# Mutating a nanobody against ClpS

The target is the ATP-dependent Clp protease adapter protein ClpS from Rhizobiaceae.

Target sequence: MAGDTTLTPKTTTKPKLERPKLYKVMLVNDDYTPREFVTMVLKAVFRMSEDTGRRVMMTAHQMGVAVVVVCTKDIAETKATEAIDLAKEAGFPLMFTTEPEE

Starting nanobody, numbered sequentially along the chain: EVQLVESGGGLVQAGGSLRLSCAASGRTFSIDYMGWFRQAPGKERTFVARIKWKRGRTYYADSVKGRFTISRDNAKNTVYLQMNSLKPEDTAIYYCAALVLGYGGPGELYWGQGTQVTVSS

Modelled complex:
């Protein structure tokens, strides 16, 4: 008995719900940039309080890196560039990097 | 709020091995890195190793590279430090640390209470 086995493919395609990719701005420790300058950059560029800026600076000193902020790629790259440029103008090798949150 | 509990410290002969463990609890899904640090008597706490929590990339201090291995078990929220070819200069309190992503702010660094490692010659 030849059945009507024309299988209509069941397409159970759900749209993938993906959250926007977020990026971290990372502060990288170095032995040359004064601690007070690092704190000043964190306050000026990232709008941190004095206490928060010092804590983040100390995290980078201790851990080798610190997470400064998690935000969209455009904002992360813009803020990291602003901070790097401020350090360049002052003559310090202070480095901020951006990387995906995950 | 992350709590960290180290274990596995002790007394060992030079050339020997120890494995440290650090179990994380609390808001562990926001952990970005975990790491090990050590503090010898009268000295500052210094970096030993860290691991990027989700992707597993590792980083080591030059003084331990090739002898120590950091690893993790994400299902158990546990980081390990395998310490081989131990030397007396490795004697220290070993601290576990977690760098946690911030909520509306910068990341935070949490510390364990430490575990003593003593290497006799």
């Amino acid at each position: 008995m030849a059945g009507d086995t024309t299988l209509t493919p069941k397409t159970t395609t759900k749209p993938k719900l993906e959250r926007p990719k977020l990026y971290k701005v990372m502060l990288v420790n170095d032995d040359y940039t004064p601690r007070e300058f690092v704190t000043m950059v964190l306050k000026a560029v990232f709008r941190m309080s004095e206490d928060t800026g010092r804590r983040v600076m100390m995290t980078a000193h201790q851990m080798g890196v610190a997470v400064v902020v998690v935000c969209t790629k455009d904002i992360a790259e813009t803020k990291a560039t602003e901070a790097i440029d401020l350090a360049k103008e002052a003559g310090f090798p202070l480095m901020f990097t951006t990387e995906p949150e995950e | 709020e992350v709590q960290l509990v180290e274990s596995g410290g002790g007394l060992v002969q030079a050339g020997g091995s120890l494995r440290l463990s650090c179990a994380a609890s609390g808001r562990t899904f926001s952990i970005d890195y975990m790491g090990w640090f050590r503090q010898a008597p009268g000295k500052e706490r210094t970096f030993v190793a860290r691991i990027k929590w989700k992707r597993g990339r590792t980083y080591y201090a030059d003084s331990v590279k090739g002898r120590f291995t950091i690893s993790r078990d994400n299902a158990k929220n546990t980081v390990y430090l395998q310490m081989n070819s131990l030397k007396p200069e490795d004697t220290a309190i070993y601290y576990c640390a977690a760098l946690v992503l911030g909520y509306g702010g910068p990341g935070e660094l949490y510390w364990g209470q430490g575990t003593q490692v003593t290497v006799s010659s």

All structures and mutation effects described here come from computation, not from experiment.

## Round 1: G105F

G105F, in CDR3, scores below the starting design, which remains the template. The glycine only grazes target V68, and with phenylalanine the nanobody cannot be placed reliably on ClpS. The loop may need a small or flexible residue here.

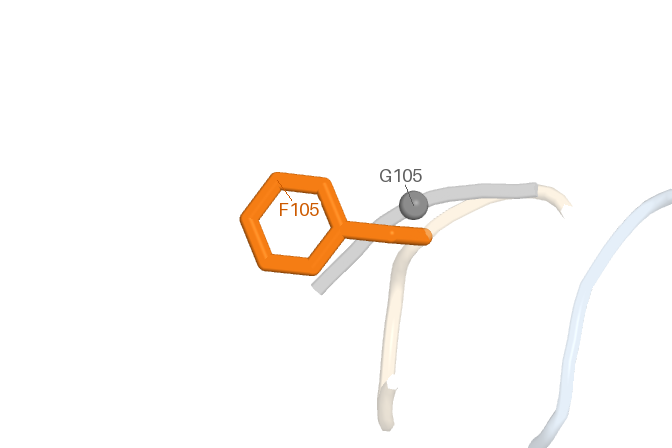
G105F, with the old residue gray and the new one orange; target residues are blue in close-ups, but none is near enough to appear here. Dashes in these pictures mark polar contacts in a single prediction; the discussion ignores those that don't recur across predictions.

## Round 2: G107E/L109F

The CDR3 pair G107E/L109F is expected to hurt. In the template, G107 forms a backbone-to-backbone hydrogen bond with target V67, and L109 rests against target T59 and M63. The variant's binding mode is uncertain, though either larger side chain could crowd these contacts.

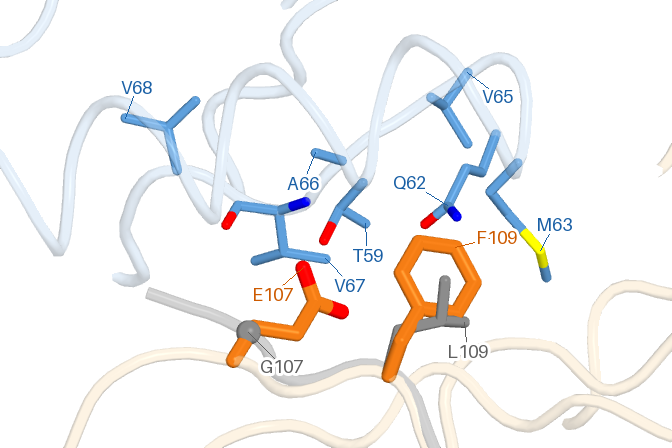
G107E/L109F laid onto the template's pose, with target T59, M63 and V67.

## Round 3: G35N/L99I

G35N/L99I is inferior by the score. Binder G35, in CDR1, brushes target M63, while binder L99, in CDR3, lies against M63 and V67. No dependable pose emerges for the variant. A polar amide or a beta-branched side chain might fit this hydrophobic patch poorly, but their effects cannot be separated.

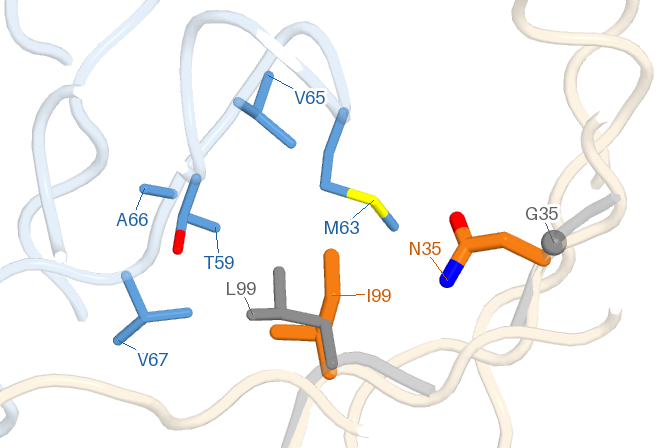
G35N/L99I beside target M63, V65, A66 and V67.

## Round 4: F29S/K52R

F29S/K52R scores about level with the template and is not kept. Binder position 29 makes no lasting target contact with either side chain. In CDR2, arginine preserves both the salt bridge from K52 to target E99 and its closeness to the like-charged target K24, consistent with a neutral exchange.

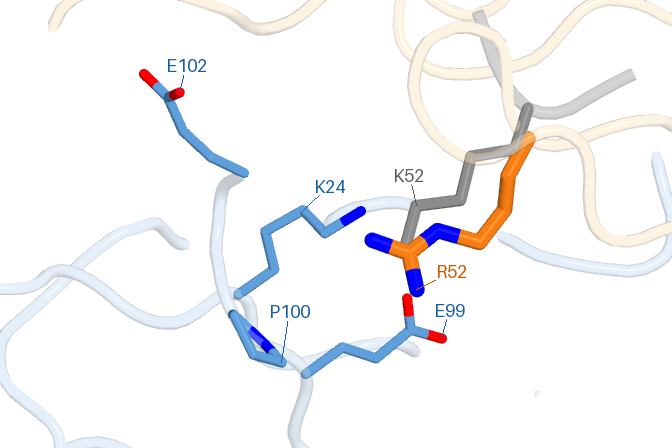
K52R near target K24, E99, P100 and E102.

## Round 5: G35S/L101R

With G35S/L101R, the design scores below the template. Binder L101 originally contacts target K24 and V67, and G35 sits at the edge of target M63. The new contacts cannot be assigned with confidence. Arginine may be repelled by K24, although the serine could also contribute.

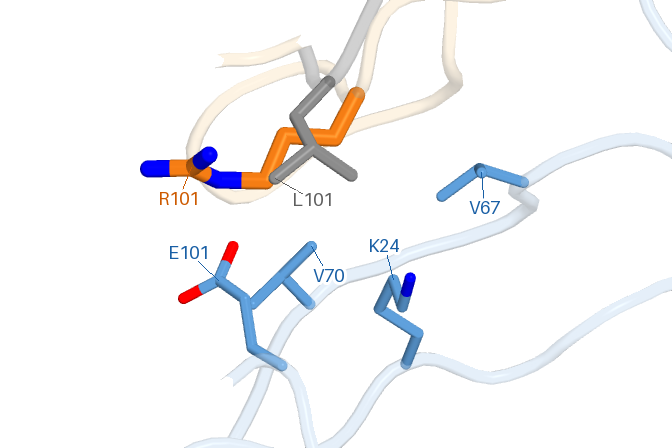
L101R with target K24, V67, V70 and E101.

## Round 6: D32L/K52S

D32L/K52S is expected to hurt binding. It removes two salt bridges, from binder D32 to target K24 and from binder K52 to target E99, and leaves the pose in doubt. Each original residue also lies near a like charge, but the attractions plausibly outweigh those repulsions.

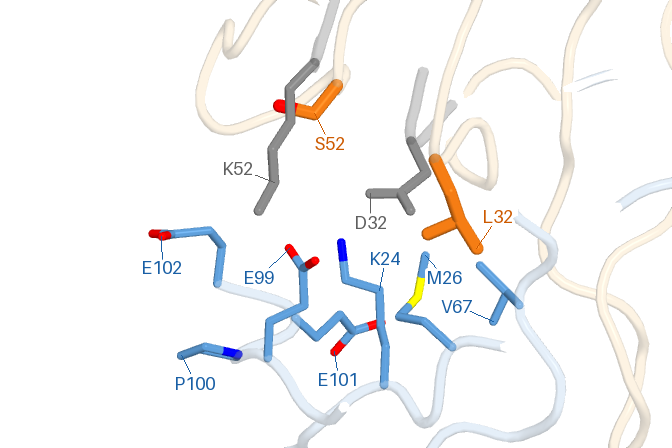
D32L/K52S facing target K24, M26, V67 and E99.

## Round 7: R50M

By the score, the CDR2 mutation R50M is inferior. R50 hydrogen-bonds to the backbone of target M63 and lies along M63 and V65. Methionine offers a long nonpolar chain but cannot donate that bond, which may be why the variant finds no well-defined position.

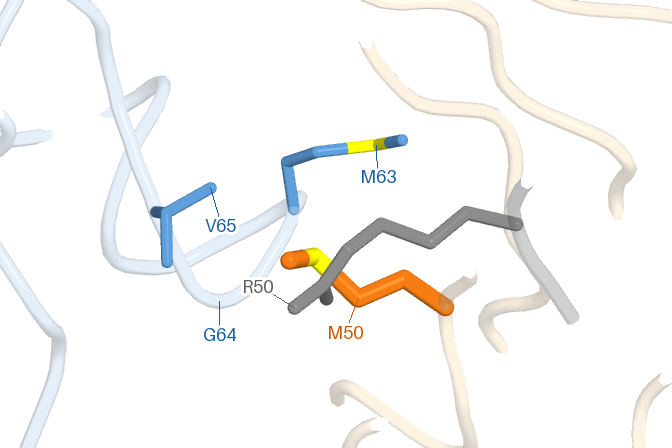
R50M next to target M63, G64 and V65.

## Round 8: G107N

G107N scores below the template, which is still the starting design. The glycine pairs its backbone with that of target V67, whereas the asparagine variant has no trustworthy pose. Together with round 2, this suggests that the close approach of the backbones leaves little room for a side chain.

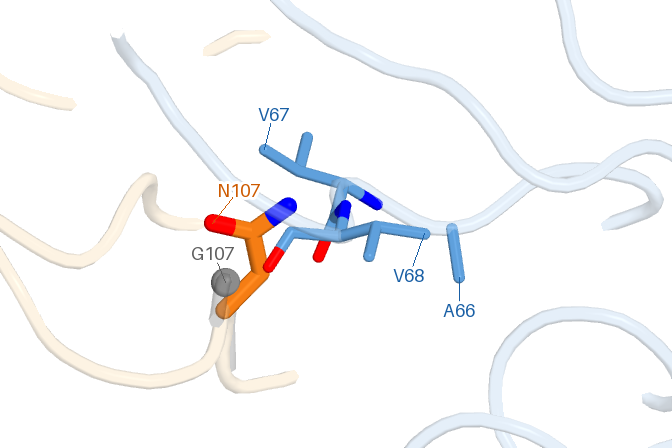
G107N superimposed on the template's pose, with target A66, V67 and V68.

## Round 9: L101T

L101T scores far above the starting design and becomes the template. Where leucine pressed against target K24 and V67, threonine only skims target K24, V70 and E101. Meanwhile, binder L99 gains contact with target A66. A smaller, polar residue may suit these partly charged surroundings and let the neighboring part of CDR3 settle against the target strand.

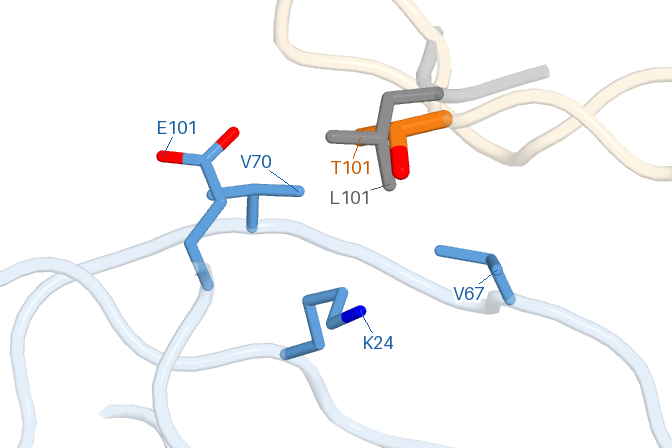
L101T among target K24, V67, V70 and E101.

## Round 10: D32L/P106F

D32L/P106F is far inferior to the new template by the score. Binder D32 had supplied the salt bridge to target K24, and P106 had nestled against target M48 and V56. The variant cannot be positioned with confidence. Losing the charge, replacing a loop-shaping proline with a bulky ring, or both could be responsible.

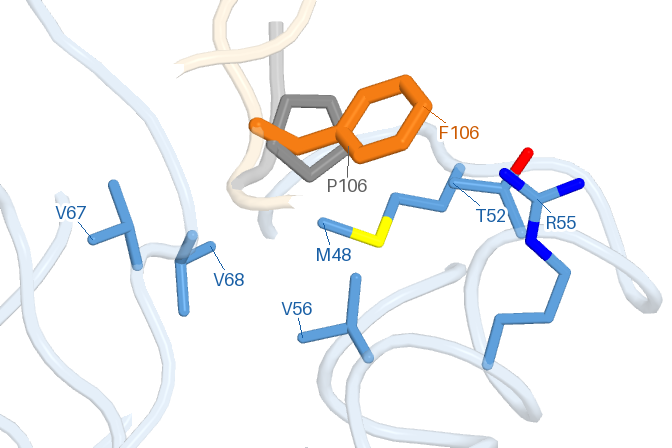
P106F with target M48, T52, R55 and V56.

## Round 11: G35N/R50P

G35N/R50P is expected to hurt greatly. In the template, G35 lightly meets target M63, while R50 bonds to that residue's backbone and contacts target G64 and V65. The resulting pose is unreliable. Proline cannot supply arginine's hydrogen bond and may distort the binder strand, though the asparagine's share is unknown.

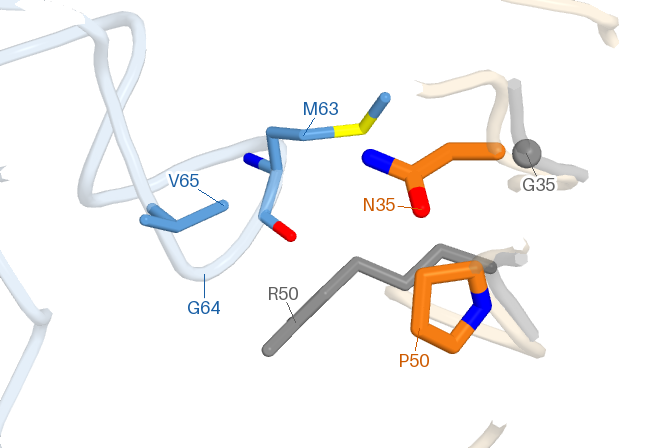
G35N/R50P laid onto the template's pose, beside target M63, G64 and V65.

## Round 12: G105Y

G105Y scores far below the template. Tyrosine retains glycine's glancing contacts with target V68 and V69 and adds one with V70. Binder Y33, T101 and Y103 gain contacts with target M63, V67 and L22, respectively. These gains do not explain the result, but both aromatic replacements of G105 fare poorly, perhaps because the loop relies on glycine's backbone freedom.

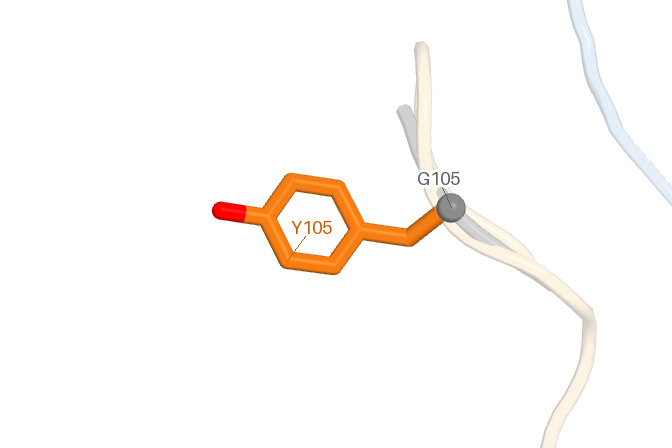
G105Y, with no target residue near enough to draw.

## Round 13: G102K/G104R

The CDR3 pair G102K/G104R is superior by the score and joins L101T in the template. K102 brushes target V70, where glycine had no steady contact, while R104 gives up a faint touch on target V69 and V70. Binder T101 now rests against target K24.

These small shifts explain little. Altered loop shape or attraction to the target's acidic chain end might contribute, and neither mutation can be credited alone.

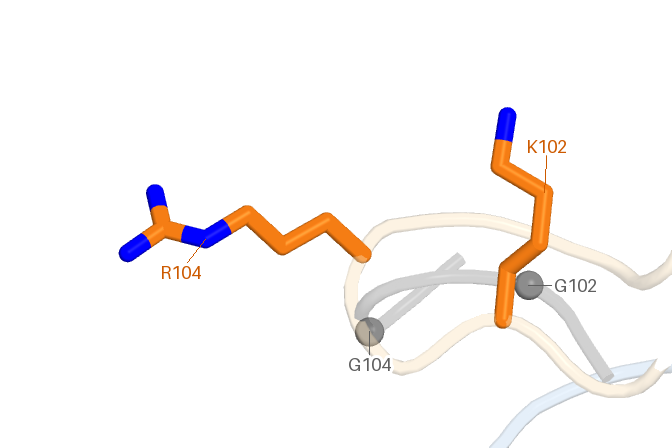
G102K/G104R, with no target residue within drawing range.

## Round 14: D32N/Y103K

D32N/Y103K scores below the updated template. N32 touches target V67 but lacks aspartate's salt bridge to target K24. Binder Y103 had leaned on target L22 and hydrogen-bonded to target E101, whereas K103 has no persistent partner. Either loss could account for the decline.

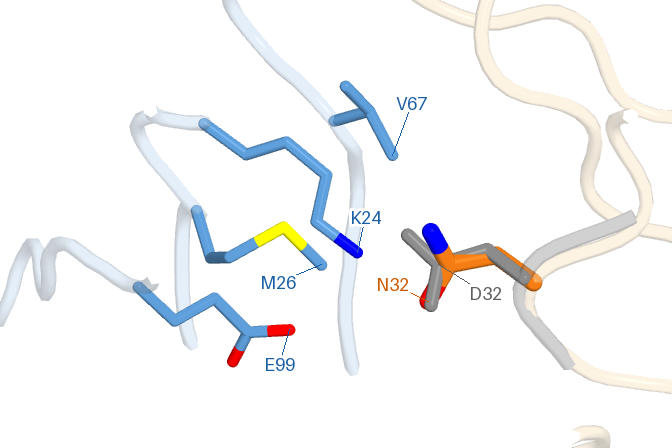
D32N near target K24, M26, V67 and E99.

## Round 15: M34Y/L99M

M34Y/L99M is expected to hurt substantially. Binder L99 spans target M63, V65, A66 and V67, but methionine keeps only V67. Position 34 loses its slight contact with M63.

Elsewhere, binder D32 and T101 reach target V67, and Y33 bonds to the backbone of target V65. Binder R50, T101 and P106, however, part from target G64, K24 and M48, respectively. Leucine's branched shape may seat the interface better, although the tyrosine could also drive this rearrangement.

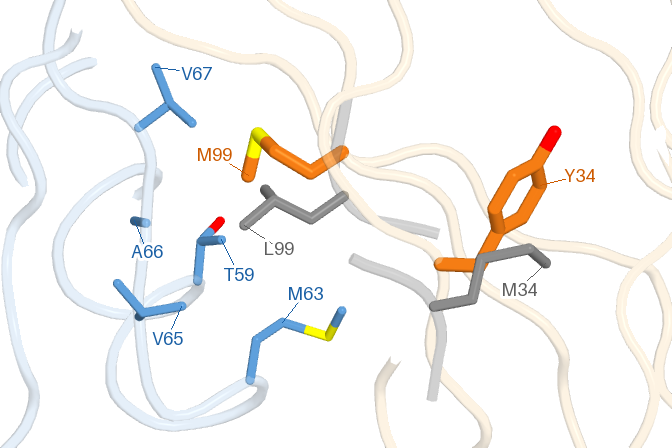
M34Y/L99M with target T59, M63, V65, A66 and V67.

## Round 16: D32L/T101P

D32L/T101P scores far below the template. L32 trades the salt bridge for packing against target K24 and M26, and P101 contacts target V67 as well as K24. Binder R104 gains a backbone hydrogen bond with target V70 and K52 escapes the nearby charge of K24, but P106 loses target M48 and V68. The new interactions apparently fail to offset the losses.

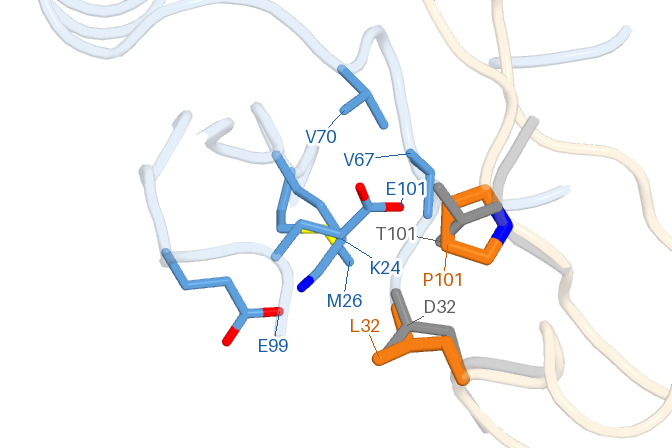
D32L/T101P beside target K24, M26, V67 and V70.

## Round 17: D32F

On its own, D32F is markedly inferior by the score. The ring covers target K24, M26, V67 and E99 but cannot form a salt bridge. Binder T101 gains contact with V67 and a hydrogen bond to target E101, and K52 is no longer close to K24. However, binder R50 loses target G64 and binder L99 loses target M63. Like every other replacement of D32, this suggests that a small acidic residue serves better than a neutral one.

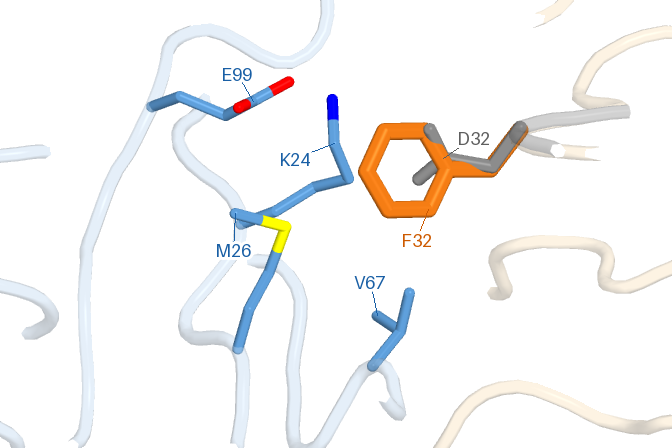
D32F against target K24, M26, V67 and E99.

## Round 18: K102N

K102N leaves the score essentially unchanged, so the template keeps lysine. Both residues graze target V70. Binder T101 and P106 lose contact with target K24 and V68, respectively, at no evident cost. A positive charge at position 102 therefore seems dispensable.

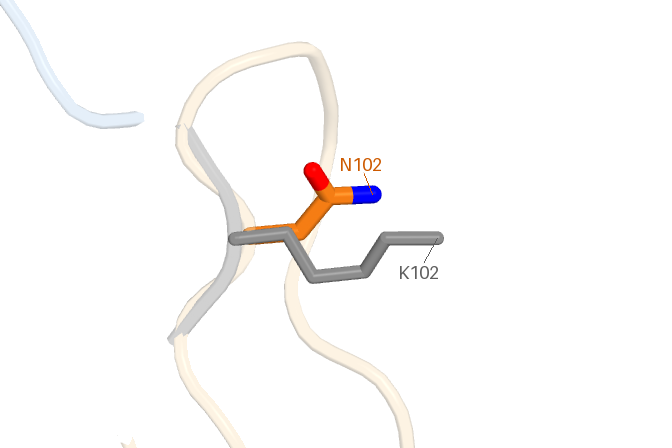
K102N, with no target residue close enough to show.

## Round 19: Y33K/Y103F

Y33K/Y103F is expected to hurt severely. In the template, Y33 lies against target V65, and Y103 engages target L22 and E101. The variant's placement is unresolved. Lysine brings charge to a hydrophobic contact and phenylalanine lacks the hydroxyl that probably bonds to E101, so either may be at fault.

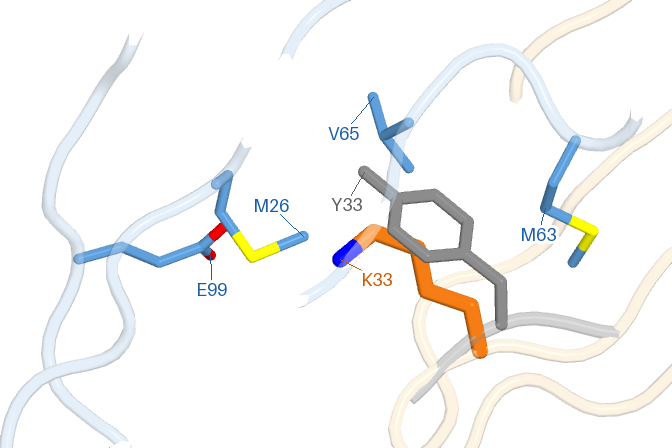
Y33K near target M26, M63, V65 and E99.

## What ClpS wants from a binder

The best design carries L101T/G102K/G104R. It scores far above the start, and its interface is predicted with moderate confidence.

Final sequence: EVQLVESGGGLVQAGGSLRLSCAASGRTFSIDYMGWFRQAPGKERTFVARIKWKRGRTYYADSVKGRFTISRDNAKNTVYLQMNSLKPEDTAIYYCAALVTKYRGPGELYWGQGTQVTVSS

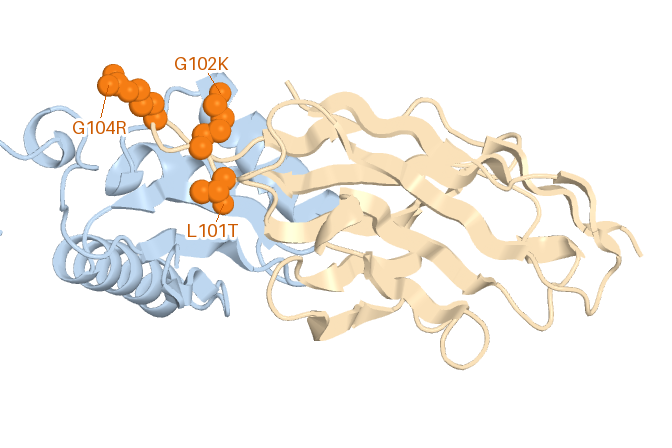
The final complex, with ClpS pale blue, the nanobody pale orange and the L101T/G102K/G104R side chains as orange spheres.

The predictions favor hydrophobic coverage of the target stretch from M63 to V67, supplied by binder Y33, F37, L99 and L109, with P106 against nearby target M48, T52, V56 and V68. Hydrogen bonds to the target backbone accompany this packing: arginine at binder position 50 reaches M63, and glycine at 107 pairs with V67.

Around that patch, the favored side chains complement the target's polar groups: aspartate at 32 for target K24, lysine or arginine at 52 for target E99, and tyrosine at 103 for target E101 and L22. The clearest single gain comes from small, polar threonine at binder position 101. The changes at 102 and 104 help as a pair, and asparagine serves about as well as lysine at 102.

The predictions disfavor neutral replacements for binder D32, removal of R50, aromatic rings at 105 and the side chains tried at 107. They also lean against altering Y33, G35, L99, Y103, P106 or L109, though that evidence comes only from paired mutations. Added contacts alone are a poor guide, especially when they cost a salt bridge or disturb existing packing.